# Designing a nanobody against a nuclear transport factor 2 family protein

The target is a nuclear transport factor 2 family protein from Rhizobiaceae: MARARKIDPSLRESIDKADKFWQEGNKEWFELLTDDVVVYAVASAEPFEGRKAYEEYFGPRLTGGTRVAKPMTRDIQMLQDDNAVVAQTLQVKEDDVIANIRQSVIWRKVSADDGWKIQHLHTTIIGRPTAADAKGFAKAAPSGIRVLNEKIATISAVLGVAQ

The starting binder is a nanobody, numbered sequentially along its chain: QVQLVESGGGLVQAGGSLRLSCAASGFTVSDSKMRWYRQAPGKEREWVAAISSEKGSTYYADSVKGRFTISRDNAKNTVYLQMNSLKPEDTAVYYCNVLVVKPGEGGDEYWGQGTQVTVSA

The predicted pose of the binder on its target:
Amino acid sequence: MARARKIDPSLRESIDKADKFWQEGNKEWFELLTDDVVVYAVASAEPFEGRKAYEEYFGPRLTGGTRVAKPMTRDIQMLQDDNAVVAQTLQVKEDDVIANIRQSVIWRKVSADDGWKIQHLHTTIIGRPTAADAKGFAKAAPSGIRVLNEKIATISAVLGVAQ
Amino acid sequence: QVQLVESGGGLVQAGGSLRLSCAASGFTVSDSKMRWYRQAPGKEREWVAAISSEKGSTYYADSVKGRFTISRDNAKNTVYLQMNSLKPEDTAVYYCNVLVVKPGEGGDEYWGQGTQVTVSA
């Protein structure tokens, strides 16, 4: 009889660091990625293949502005002792613009010394945020047309693309 | 409860120096990203400098690079902005800002009340 694997506490610690560094625009965010990570960013038609390519593009764009992310859902599934999938929905606010994103994240424990790192990251923008979705940050979003235009601009800023 | 209190502002002649302080309570400064912003009359608030959590990497807006230095004193739970070679265009209210990220809950931003810096020709 197969049993659900217990979530490794060290994985939870790495997820907490990723949340923190990403919201801060901290360059230590890139240290949580494997050398051969693949990133499907919303603002880019092509995936980034490898941490070097991803960091060269987003490193200069990671800092500046303000960025806050609230997890709406987060499901962690251990596939093996050293592999996990995190499926999550976040509400992200950058400056005055709010967007909801959905992510699939594959974490791999590279070694005892190097710990858990992100092997694959896929982000999708979902729906226009409602007033209820925004209540934890600020007042209701602007009109539908303005919200759509701001979502396009926010997609670039939220996902580590140029501000 | 998170609080930020700025101090050290004042009137200074162009070319002079000031050191701003941001005394923090309700969190540990080394655990959070700390930032300085400024707002001149009639202008939008603009970012000036930041110090990252943990390693404490520092970042600066182009307009202040080489003249301003952000630092922190963990024992005093205080962040500083050393401002050298001040120019009249540095005149503004300077604000301290923190992003506090709690595990599993996301981040919350906090602002201080601001301190006035006036640079005369």

All structures and binding outcomes here are computer predictions, not measurements.

## 1. E54Y + N97F

The binder's E54, in CDR2, forms a salt bridge with target K20 and rests against F21, while N97, in CDR3, has no steady partner. What happens when both become aromatic?

The variant ranks higher and becomes the current lead. Y54 lies against target K20 and F21, F97 reaches T66, and binder K33 and R35 gain hydrogen bonds to the target's backbone. The added nonpolar contact may outweigh the lost salt bridge, though neither mutation is tested alone.

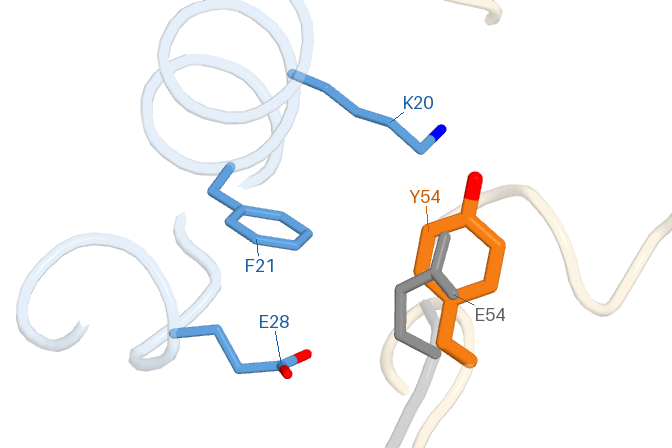
E54Y beside target K20, F21 and E28, with the old side chain gray, the new one orange and the target's residues blue. Each close-up shows one of several predicted models, with close polar atoms joined by dashes; the discussion ignores those that don't recur across predictions.

## 2. G104P + E105Y

In the binder's CDR3, G104 grazes target D16 and P71, and E105 grazes Q23, A69 and P71. How do proline and tyrosine fare here?

They bring a large predicted loss, and the binder can no longer be placed with confidence. Proline may restrict a bend that glycine allows, or tyrosine may be too bulky.

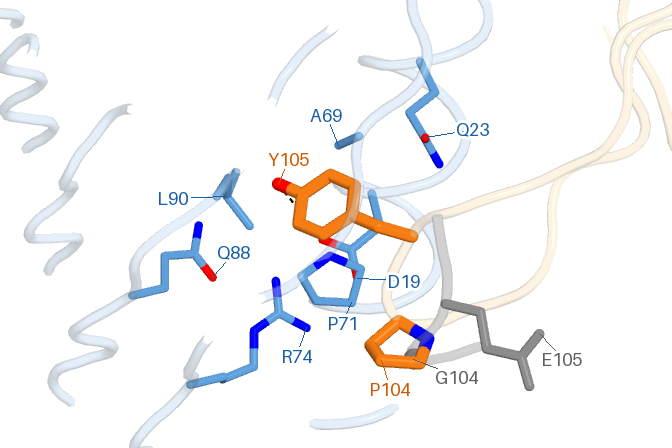
G104P + E105Y near target D19, Q23, A69 and P71.

## 3. L99R + G107N

The binder's L99 leans on target Q23, and the backbone of G107 hydrogen-bonds to the same residue. What comes of longer, polar side chains at these CDR3 positions?

The design ranks far lower, with no dependable model of the complex. Arginine may be unwelcome near the target's positive R67 and K93, and asparagine could disturb the loop's close approach.

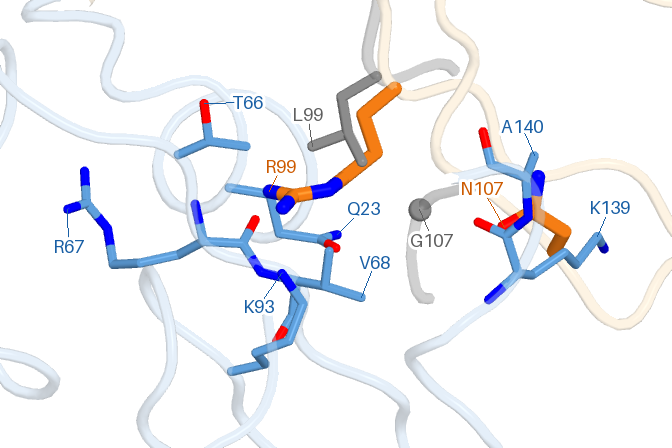
L99R + G107N, laid onto the earlier design's pose, near target Q23, R67, V68 and K93.

## 4. K33Q + E105V

The binder's K33, in CDR1, rests against target E24 and hydrogen-bonds to the backbone of E24 and G25; E105 has only glancing contacts. What does removing both charges do?

It gives a better predicted binder, which takes over as the current lead. Q33 keeps the contact with target E24 and the bond to G25, and bonds to E24 through its own backbone, while V105 remains peripheral. Binder R35 and W47 gain contacts along target T63 to G65. The shorter glutamine may let this face settle closer, but the credit belongs to the pair.

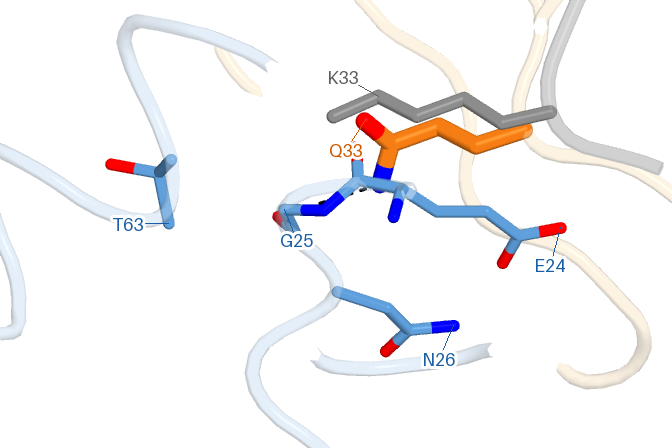
K33Q beside target E24, G25, N26 and T63.

## 5. Y59S + G104S

The binder's Y59, in CDR2, lies against target K27 and T63, and G104 skims D16 and P71. How does serine serve in both places?

The variant ranks lower and is set aside. S59 only grazes target T63, and binder Y54 trades K20 for E28. Losing the ring's broad contact is a likely cause, although G104S may contribute.

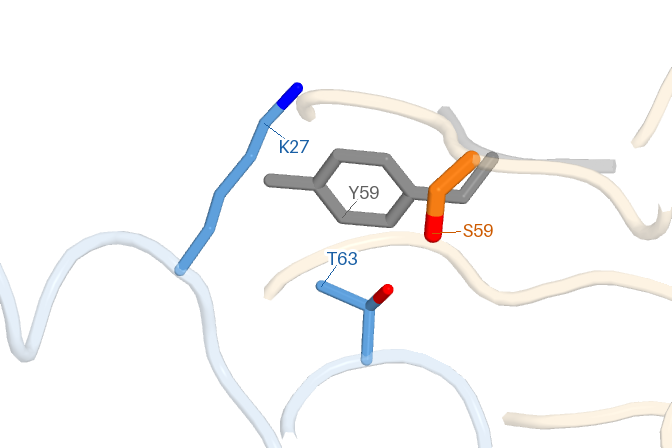
Y59S near target K27 and T63.

## 6. P103I + G106I

In the binder's CDR3, P103 sits against target D16, and G106 brushes Q23 and the strand from A69 to P71. What is the effect of isoleucine at each?

The predicted loss is large, and the binder's placement becomes uncertain. Replacing a rigid proline and a flexible glycine with branched residues probably alters the loop's shape.

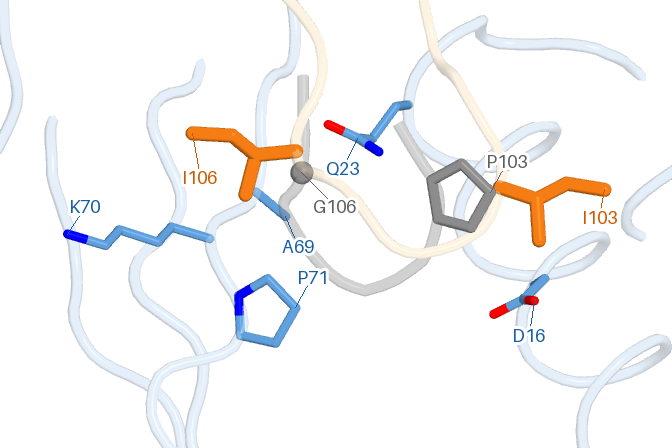
P103I + G106I near target D16, Q23, A69, K70 and P71.

## 7. Y54F + Y59R

The binder's Y54 contacts target K20 and F21, and Y59 contacts K27 and T63. What follows when one loses its hydroxyl and the other becomes arginine?

This is a much poorer predicted binder. F54 merely skims target E28. R59 touches T63 and bonds to its backbone but leaves K27, while binder R35 and W47 lose their contacts with T63 and G64. A positive charge may sit poorly beside target K27, though the hydroxyl could matter too.

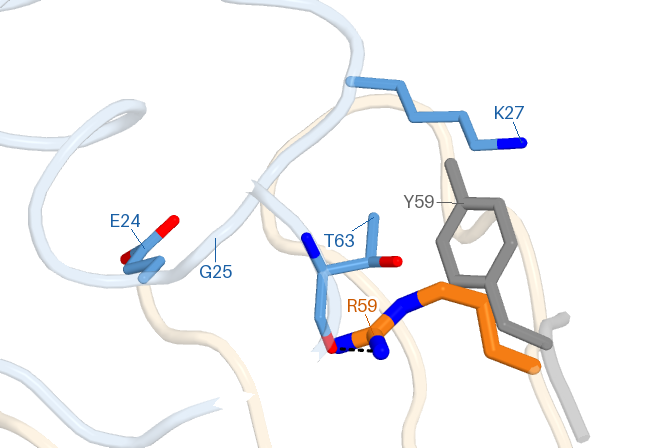
Y59R near target G25, K27 and T63.

## 8. G106V + E109N

The binder's G106 skims the target strand around K70, while E109, also in CDR3, rests on V68 and forms a salt bridge with K93. Where do valine and asparagine leave the design?

It ranks far lower, and no reliable arrangement emerges. Asparagine cannot supply the charge for the salt bridge, and valine may crowd the strand; either could be responsible.

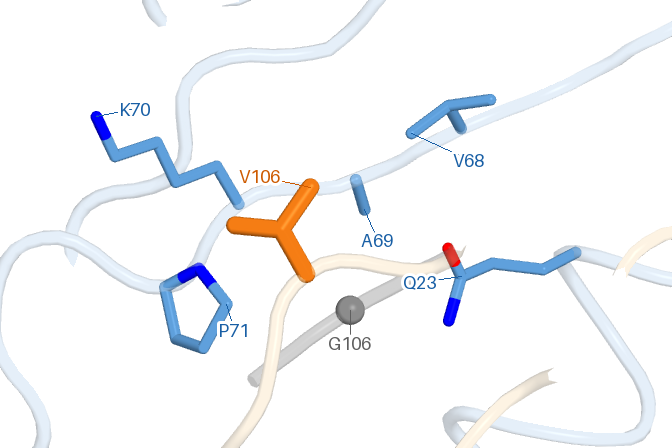
G106V near target Q23, A69, K70 and P71.

## 9. S53T + Y59N

The binder's S53, in CDR2, hydrogen-bonds to target E24 and N26, and Y59 covers K27 and T63. How do threonine and asparagine compare?

The result is a predicted loss. T53 keeps its hydroxyl but makes neither bond, perhaps because the added methyl turns it away. N59 retains target K27 but loses T63, suggesting that it covers too little surface.

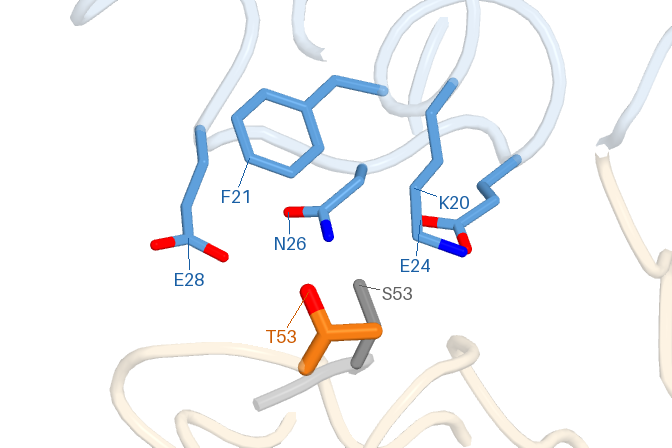
S53T among target K20, E24, N26 and E28.

## 10. G104L + G107F

The binder's G104 lightly touches target D16 and P71, and the backbone of G107 bonds to Q23 and K70. What do large hydrophobic residues do in their place?

The variant ranks much lower and has no trustworthy predicted position on the target. Backbone bonds need a close approach, which a ring at 107 could block, and leucine may also distort the loop.

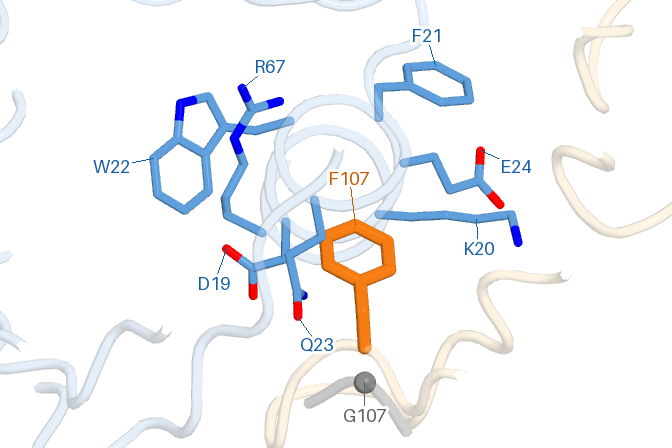
G107F, laid onto the earlier design's pose, near target D19, K20, W22 and Q23.

## 11. S32D + G106R

The binder's S32, in CDR1, is in slight contact with target K20 and E24, as G106 is with Q23 and A69 to P71. What does a charge at each position bring?

It brings a large predicted loss and an unresolved binding mode. Aspartate may be repelled by target E24, while arginine adds both bulk and positive charge near K70.

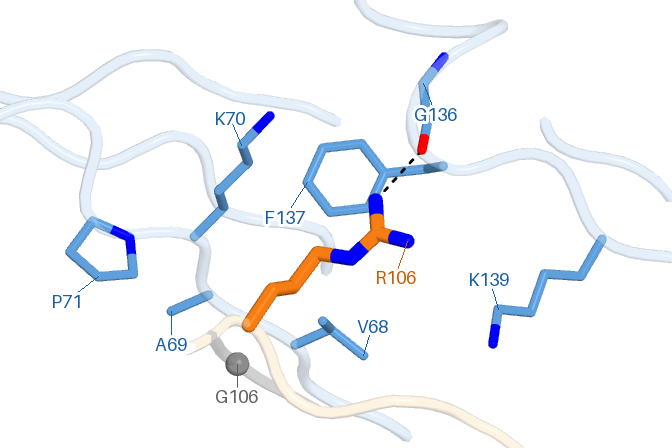
G106R near target A69, K70, P71 and K139.

## 12. E109A

The binder's E109 lies against target V68 and pairs with K93. How does the design respond to alanine there?

It becomes a far poorer predicted binder. A109 has no steady contact, and binder R35 loses its contacts with target T63, G65 and T66. As the only mutation, this suggests that the glutamate anchors CDR3 through its charge, its reach or both.

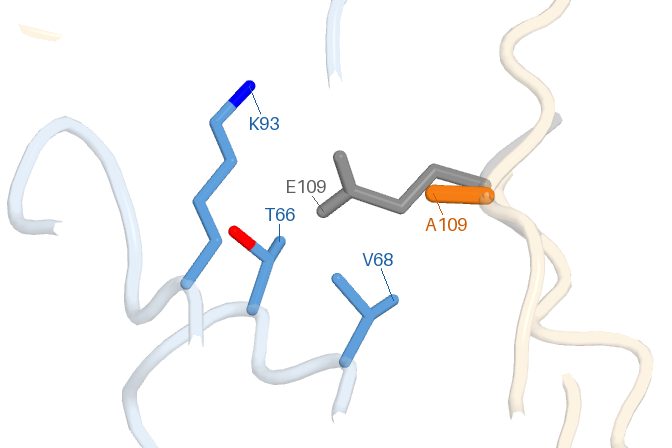
E109A near target T66, V68 and K93.

## 13. S52L

The binder's S52, in CDR2, only just reaches target N26. What does leucine make of this spot?

The design ranks far lower. L52 does rest against target N26, but binder R35 loses its bond to the E24 backbone, Q33 rearranges its bonding to E24, and W47 leaves G64. The extra bulk seems to gain one local contact by unseating its neighbors.

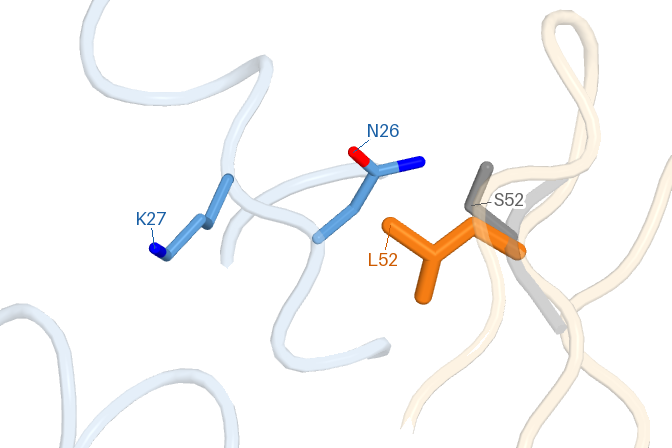
S52L beside target N26 and K27.

## 14. L99A

The binder's L99 rests against target Q23. What happens when it is trimmed to alanine?

There is a predicted gain, and this variant becomes the current lead. A99 only grazes the target, but binder G107 gains a backbone-to-backbone bond with target A69, Q33 meets N26, and framework Y37 meets T66. Binder R35 gives up the same contacts as in trial 12, so their loss alone probably does not explain that result. A smaller residue at 99 may let CDR3 settle onto the strand, which also fits the loss seen with arginine.

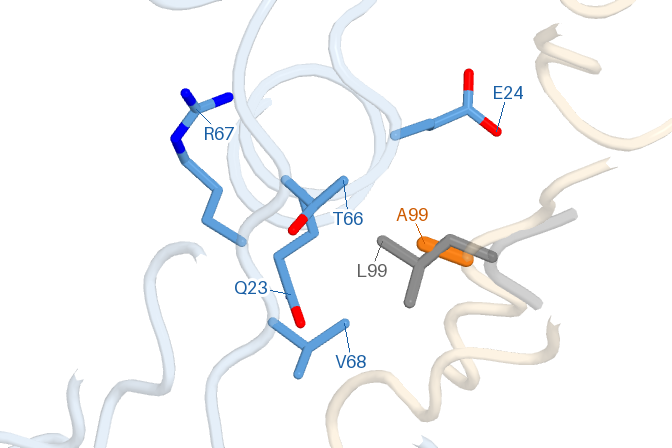
L99A near target Q23, E24 and V68.

## 15. G106Y

The binder's G106 passes lightly over target Q23, A69, K70 and P71. How does tyrosine fare on its own?

It causes a large predicted loss, leaving the binder's position in doubt. In line with the paired trials of isoleucine, valine and arginine, this suggests that the site needs glycine's small size or backbone freedom.

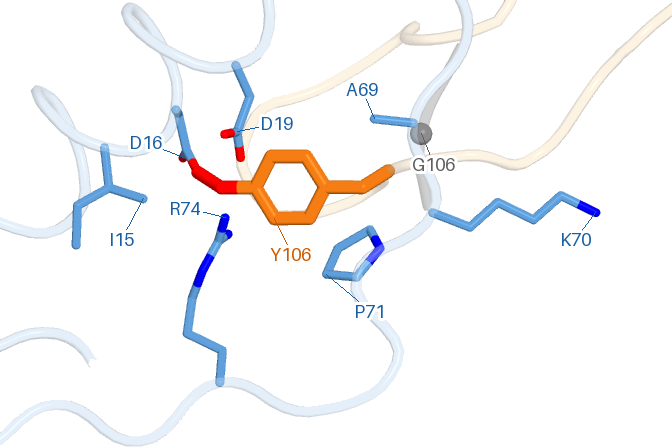
G106Y near target D19, A69, K70 and P71.

## What the predictions favor

The best design comes from trial 14 and carries K33Q + E54Y + N97F + L99A + E105V. It ranks far higher than the start, and its interface is predicted with confidence.

Its sequence is: QVQLVESGGGLVQAGGSLRLSCAASGFTVSDSQMRWYRQAPGKEREWVAAISSYKGSTYYADSVKGRFTISRDNAKNTVYLQMNSLKPEDTAVYYCFVAVVKPGVGGDEYWGQGTQVTVSA

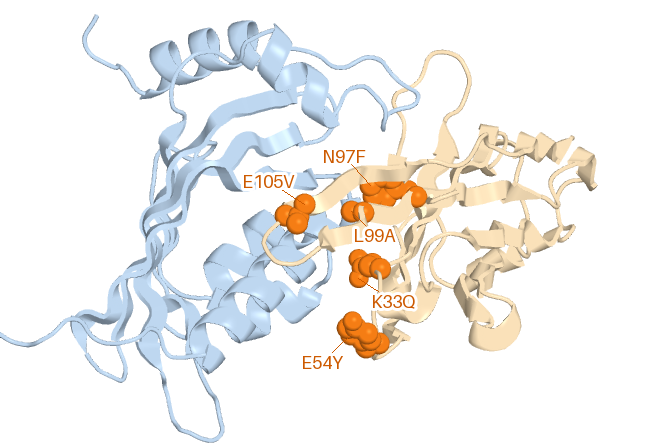
The whole final complex, with the target pale blue, the binder pale orange and the side chains that differ from the start as orange spheres.

Along target K20 to E31, the predictions favor hydrogen bonding flanked by aromatic contact. Binder Q33, R35 and S53 bond with the target's E24 to N26 stretch, the tyrosines at 54 and 59 cover K20 and K27, and K55 pairs with E28 and E31. Around target T63 to T66, aromatic side chains supply much of the contact, through binder Y37, W47, F97 and W111.

Near the target's V68 to P71 strand, the predictions favor a close-fitting, acidic CDR3. Alanine at binder 99 and glycines at 106 and 107 appear to let the backbones meet, while D108 and E109 pair with target K70 and K93.

The clearest things to avoid, each tested alone, are bulk at binder 52 or 106 and removal of the E109 side chain. Paired trials also argue, less directly, for keeping S53, Y59, P103, G104 and G107. On this target, a residue that makes little contact is not necessarily a place with room to grow.